# Side-chain swaps in a minibinder against a Pristionchus thioesterase domain-containing protein

Our target is a thioesterase domain-containing protein from Pristionchus.

Target sequence: MPVNNSALISKLSDEECLAQVQADLDKLPFVENFARVAQKVRAVSANSTTLVCELVVSSEHLNRGGTLHGGFSATLVDIITSRAIGISVGMSKPRATIDLSASYLLPVKAGEKITMTATVLQVGHSTAFAEVVFRKEDGKIAVTGKQTMAIF

Starting binder: GRAERKLERYLRAYVRLLRERRPEYLADPRFRRFLRGFRERFEEFLRRLGGRRLSDRAVARYFAAYVPGTFNDSRDPELERALREILRR

In silico complex, binder last:
Amino acid sequence: MPVNNSALISKLSDEECLAQVQADLDKLPFVENFARVAQKVRAVSANSTTLVCELVVSSEHLNRGGTLHGGFSATLVDIITSRAIGISVGMSKPRATIDLSASYLLPVKAGEKITMTATVLQVGHSTAFAEVVFRKEDGKIAVTGKQTMAIF
Amino acid sequence: GRAERKLERYLRAYVRLLRERRPEYLADPRFRRFLRGFRERFEEFLRRLGGRRLSDRAVARYFAAYVPGTFNDSRDPELERALREILRR
């Protein structure tokens, strides 16, 4: 098997994983790209296979009907699963979306906090797979998502 | 606290590096705003930890992840090498 699983050599403590992801999120207000839409996301906990983030939904995240925008939810699926994969392969490792999917189960309104738990399912030589679940404060699932990424 | 002092040491070393190799970055108001935001964001992160302390290694990871690939061209190999040396200290 190729040395790509040795990207797990970044055998960071949970604390180091969290600090690394939080720093990556903290620079989003200062980037000049689409990722800055996620700048209010905060990392809660992290390790090599799991990233937990949270977001208090605010007005800029809503669709015209006043609930969490489906496209923004898909963007969160992309950003959060990519960062979860990044813990394993390196946060700066070039990678690109092959497949991205989201399923919408419940609406989320402004002021509500969602907890987004991403799990890395597999890291192969040239691809990685992760899923994420957005939960409302009452524990009900609002969104599920998955991403397959090419690793360069 | 100890985490803030460690972060400030890294930041001072980085600014010194830029003064020597990329002084145009220090003159750019966007970069100055980035540096101020960096401190504010780190302090917010520490507050959310609820008094838990970050290890020196976690502070180094925060700094390393925040600095590369932001305002600066992260593909400068000499700058990247110098940053790695800063983090070893």

Every structure and outcome here is a computer model's prediction, not a laboratory measurement.

## Mutant 1

With R61->A, A65->T and L87->A, the binder gains predicted affinity. In its fourth helix, position 61 gives up a salt bridge to target E16 and packing on L12. Nearby, threonine 65 keeps alanine's contacts with target Q20 and K27 and also reaches A23 and D24, while binder Y66 picks up target F30. Position 87 stays off the interface. Fuller packing may explain the gain, though no swap is isolated. We carry all three forward.

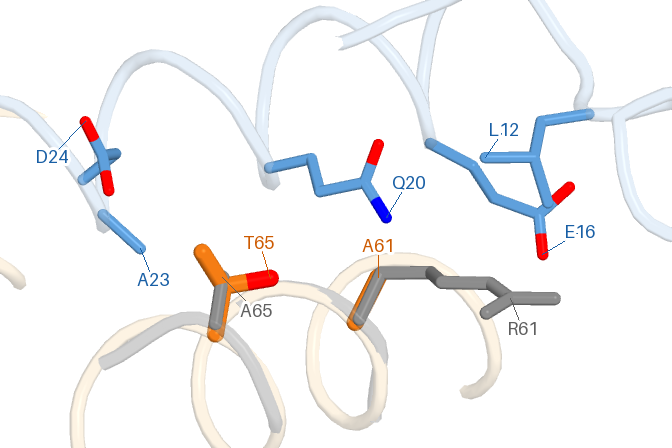
A65->T and R61->A near target L12, E16, Q20, A23 and D24, with old side chains gray, new ones orange and target residues blue. Throughout, dashed lines are the polar contacts of just the one model drawn; the description keeps to bonds found in a majority of the models.

## Mutant 2

Now F34->H and A58->L: the pair greatly weakens predicted affinity. In the binder's third helix, the more polar histidine loses phenylalanine's contact with target F30. Leucine 58 shifts from target E16 toward A19, and binder L54 and S55 lose contacts with target E15, perhaps displaced by its bulk.

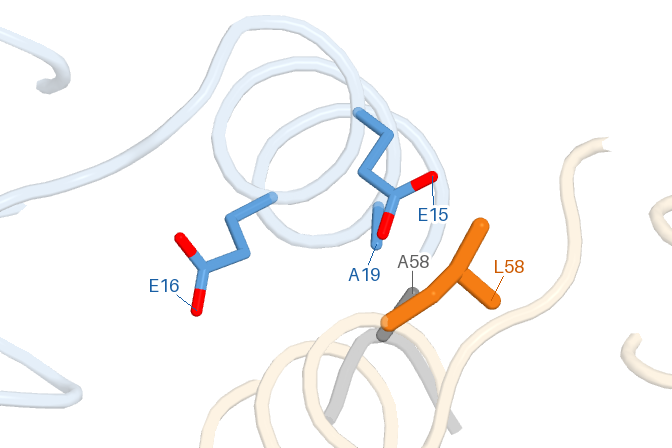
A58->L beside target E15, E16 and A19.

## Mutant 3

Between the best design so far and the mutant with A58->V, A61->L and Y62->K, the former is predicted to bind far better. The model cannot place this mutant reliably. Binder Y62, in the fourth helix, normally lies across target A19, Q22, A23 and D26, hydrogen-bonding to D26. Flexible lysine may be a poor substitute for that flat ring.

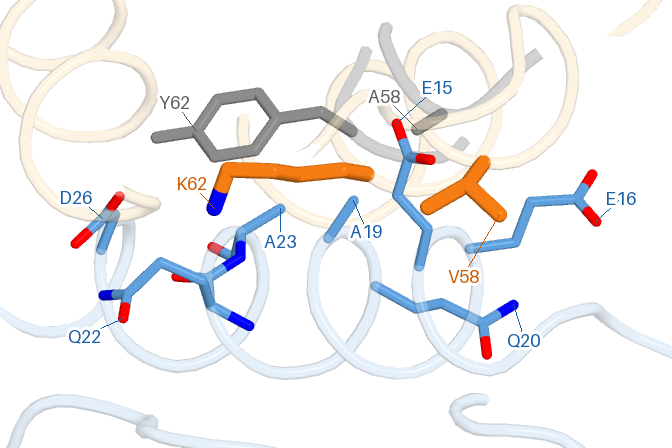
Y62->K and A58->V, laid onto the earlier design's pose, near target E15, E16, A19, Q22, A23 and D26.

## Mutant 4

For R53->K, L54->V and Y62->R, the computed verdict is strongly unfavorable. Both binder loop residues originally touch target E15, R53 only faintly. Arginine 62 could in principle pair with target D26, but with no trustworthy pose we see no sign that it does.

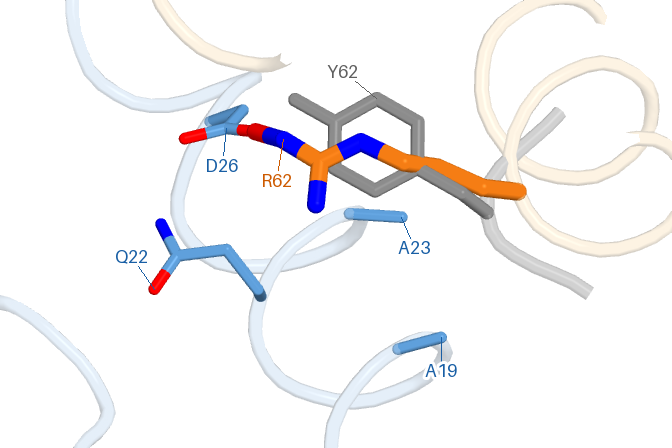
Y62->R with target A19, Q22, A23 and D26.

## Mutant 5

The F34->M, F45->L and Y62->E mutant loses much of its predicted affinity. Its placement is uncertain, so we reason from the old contacts. Aromatic rings vanish opposite target F30, the L18, A19 and Q22 patch, and D26, where glutamate might also be repelled.

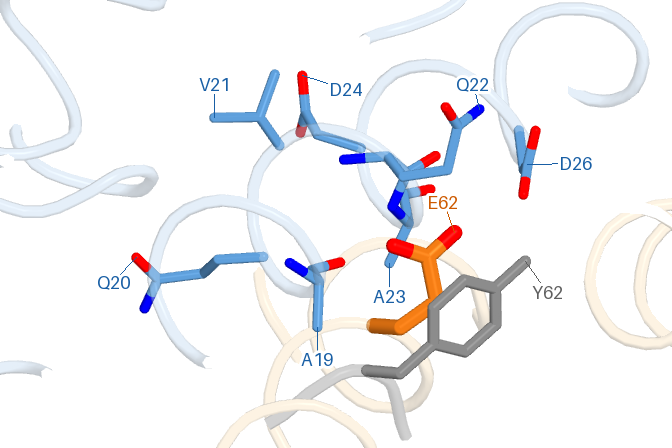
Y62->E, laid onto the earlier design's pose, near target A19, Q22, A23 and D26.

## Mutant 6

Next, R57->K with Y62->D: this sharply reduces expected affinity, and no dependable pose emerges. Lysine retains the charge that binder R57 uses to pair with target E16. That makes the short, acidic aspartate at 62 the likelier culprit.

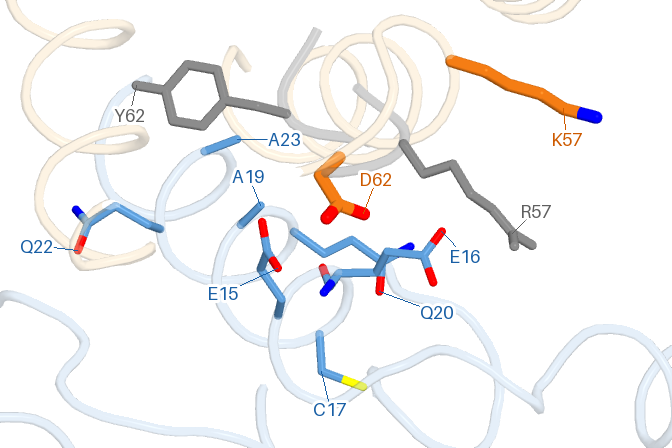
Y62->D and R57->K, laid onto the earlier design's pose, near target E16, A19, Q22 and A23.

## Mutant 7

Compare the best design so far with the R30->K, S55->K and Y66->V mutant, and neither is clearly the better predicted binder. Lysine 30 preserves the salt bridge to target E32. Lysine 55 trades a side-chain hydrogen bond to target E15 for packing, but keeps the backbone bond. Valine 66 retains target A23 and loses D26, K27 and F30, so the tyrosine seems dispensable in this combination. We keep none of these swaps.

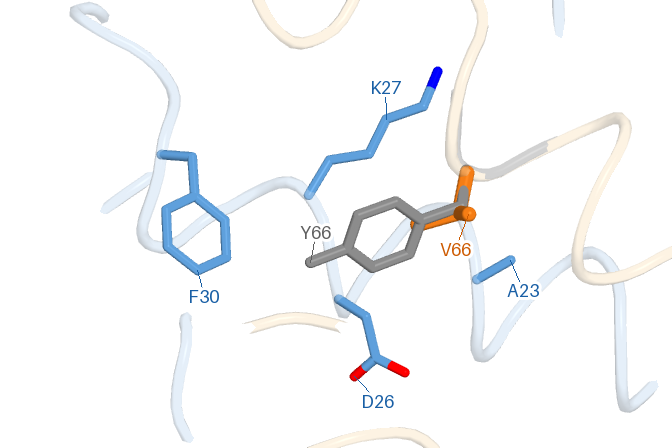
Y66->V with target A23, D26, K27 and F30.

## Mutant 8

When we evaluate E44->R, F45->I and A61->L, the prediction is very unfavorable. In the binder's third helix, a salt bridge to target R42 becomes a meeting of positive charges. Next door, isoleucine keeps target Q22 but loses L18 and A19, which the phenylalanine ring covers. Leucine 61 gains packing on target L12 and E16, apparently too little to compensate.

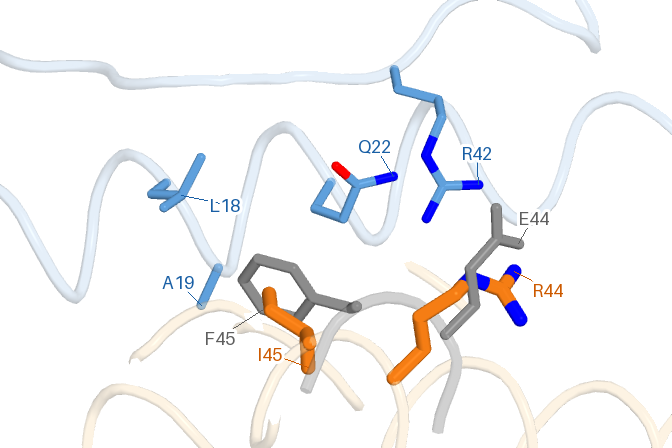
F45->I and E44->R near target L18, A19, Q22 and R42.

## Mutant 9

With R41->I and Y66->L, the binder roughly keeps its predicted affinity. Isoleucine 41, in the third helix, removes a positive charge near target R42 and packs on D26 and F30 instead of D26 and P29. Leucine 66 holds only target A23, while binder F71 meets target F30. Gains and losses may cancel, and we leave both swaps behind.

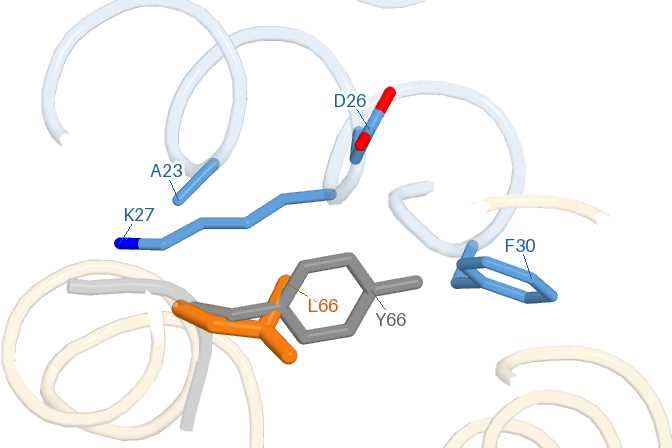
Y66->L with target A23, D26, K27 and F30.

## Mutant 10

Consider R53->K and A58->L: together they weaken modelled affinity. Position 53 loses only a marginal contact with target E15. Leucine 58 again leans toward target A19, and again binder L54 leaves target E15 and binder Y66 leaves target F30. The repetition suggests that alanine's small size lets the fourth helix sit close.

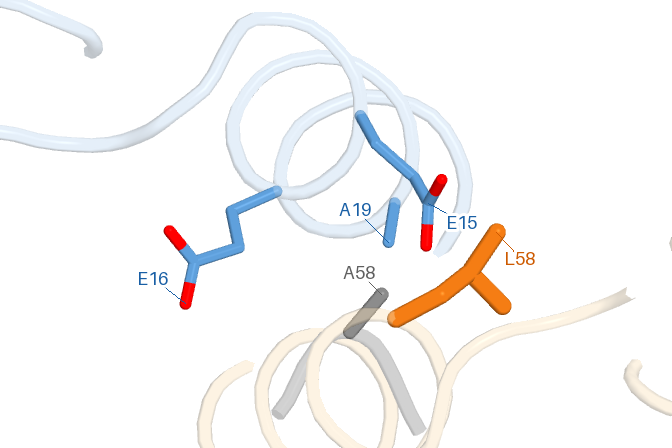
A58->L beside target E15, E16 and A19.

## Mutant 11

Set against the mutant with E44->I, L54->Y and Y62->S, the best design so far is expected to bind much more strongly. The model finds no convincing pose. Isoleucine 44 cannot form the salt bridge to target R42, and tyrosine 54 adds bulk near target E15. Serine 62 keeps a hydroxyl but probably lacks the reach and surface of tyrosine.

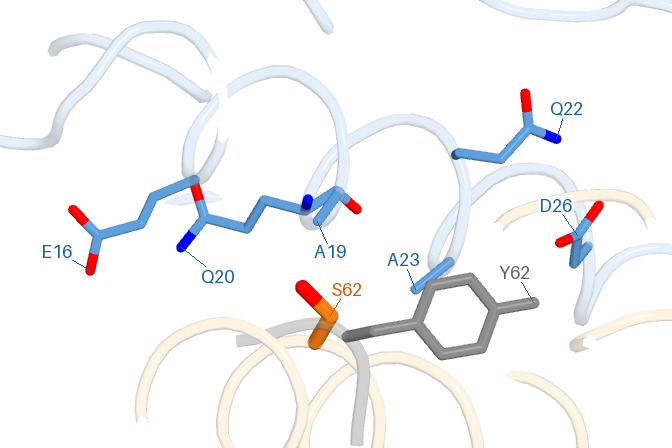
Y62->S, laid onto the earlier design's pose, near target A19, Q22, A23 and D26.

## Mutant 12

For F38->A with R41->N, the computed effect on binding is favorable. Neutral asparagine still packs on target D26, gives up P29, and removes the positive charge near R42. Less repulsion may help, although isoleucine also removed that charge with no net gain in mutant 9. Position 38 has no stable target contact either way, and binder Y66 loses target A23 and F30, so contacts explain this only partly. Both swaps join the best design so far.

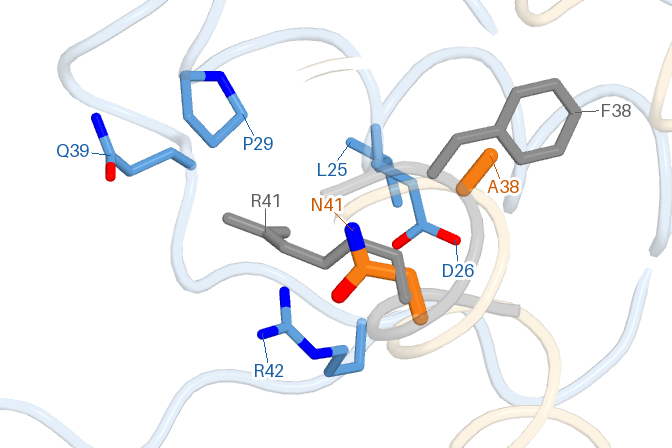
R41->N and F38->A near target L25, D26, P29, Q39 and R42.

## Mutant 13

The F34->G and L49->Q mutant loses predicted affinity. Glycine hardly reaches target F30 and may loosen the binder's third helix. Binder R33 now packs on that target ring, but binder P68 loses its backbone hydrogen bond to target K27. Position 49 only grazes target L18, before and after.

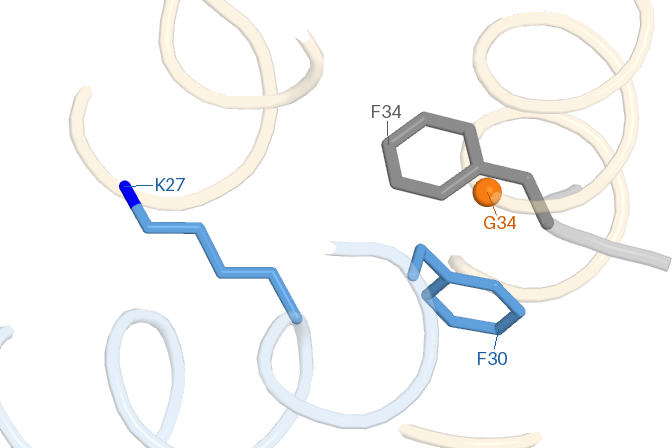
F34->G near target K27 and F30.

## Mutant 14

Now take F34->G with L54->F: this pair lowers predicted affinity. Packing on target F30 shifts to binder R33 again, and the bond from binder P68 to target K27 disappears. Phenylalanine in the binder loop adds target A19 to its E15 contact, but binder A58 loses target E16. The added ring evidently fails to make up for the missing one.

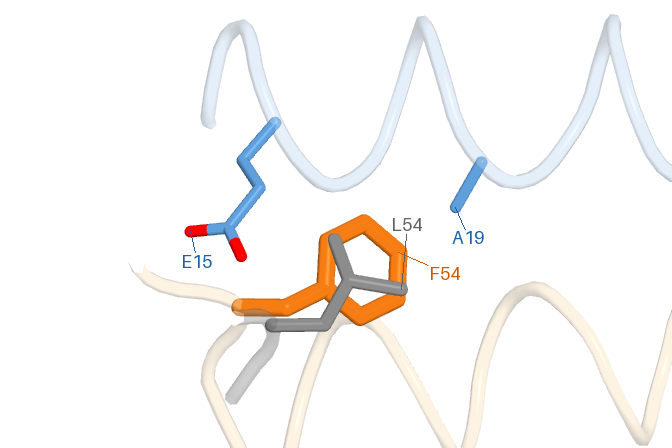
L54->F beside target E15 and A19.

## Mutant 15

Of the best design so far and the Y14->L, L54->F mutant, the former is the far stronger predicted binder. Phenylalanine 54 again reaches target E15 and A19, and binder P68 again loses target K27. Position 14, in the binder's first helix, has no lasting target contact. It might support the fold, but the contacts do not explain so large a drop.

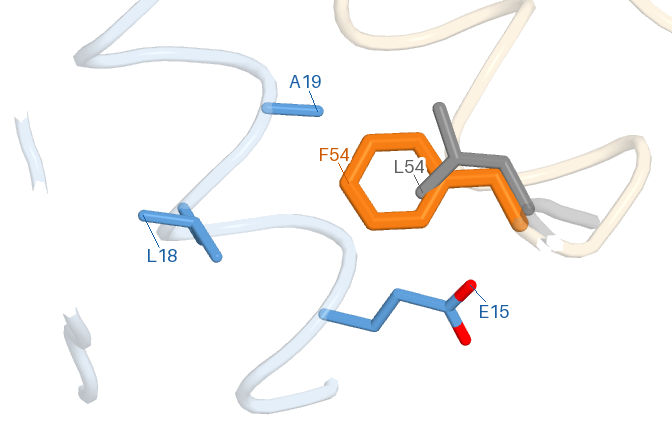
L54->F with target E15, L18 and A19.

## Mutant 16

For N41->I and Y66->V, the predicted effect is strongly unfavorable. Isoleucine 41 adds target F30 to its D26 contact, while valine 66 exchanges target D26 and K27 for A23. Each residue appears in an earlier neutral mutant, but our reference now has A38 and N41. Tolerance may therefore depend on the surrounding sequence.

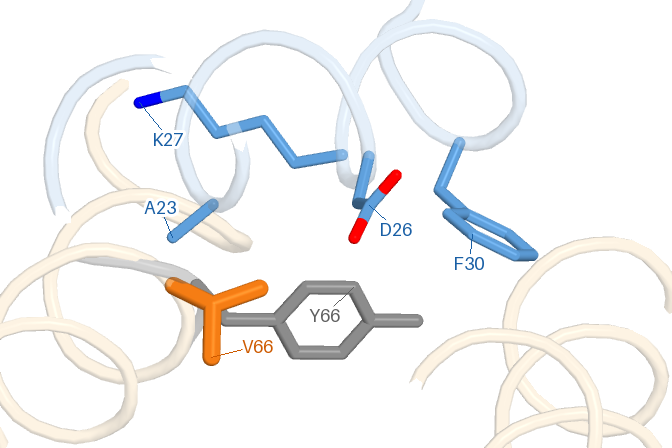
Y66->V with target A23, D26, K27 and F30.

## What the predictions favor

Our best design overall is mutant 12, carrying F38->A, R41->N, R61->A, A65->T and L87->A. It is predicted to bind better than the start, with a confidently modelled interface.

Final binder: GRAERKLERYLRAYVRLLRERRPEYLADPRFRRFLRGARENFEEFLRRLGGRRLSDRAVAAYFATYVPGTFNDSRDPELERALREIARR

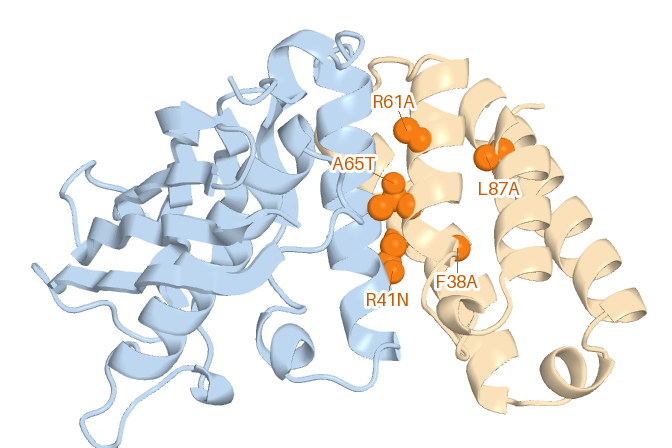
The final complex, with the target pale blue, the binder pale orange and side chains that differ from the start as orange spheres.

The predictions favor aromatic rings along the target's helical face: binder Y62 across target A19, Q22, A23 and D26, binder F45 on target L18, A19 and Q22, and binder F34 on target F30. Every mutant replacing one fares worse, though always alongside other swaps.

Near target E15 and E16, they favor a small binder A58, a medium-sized L54, a backbone hydrogen bond from S55 and a salt bridge from R57. Binder R48 hydrogen-bonds to target Q22 and the A43 backbone, but is never varied. Binder T65 and P68 hold target K27 through backbone bonds, and Y66 packs there too, replaceable only in some settings. Threonine at 65 and neutral asparagine at 41 both arrive in favorable combinations.

On this computed evidence, avoid charged or tiny residues at binder position 62, extra bulk at 54 and 58, loss of the rings at 34 and 45, and a positive charge at 44 facing target R42.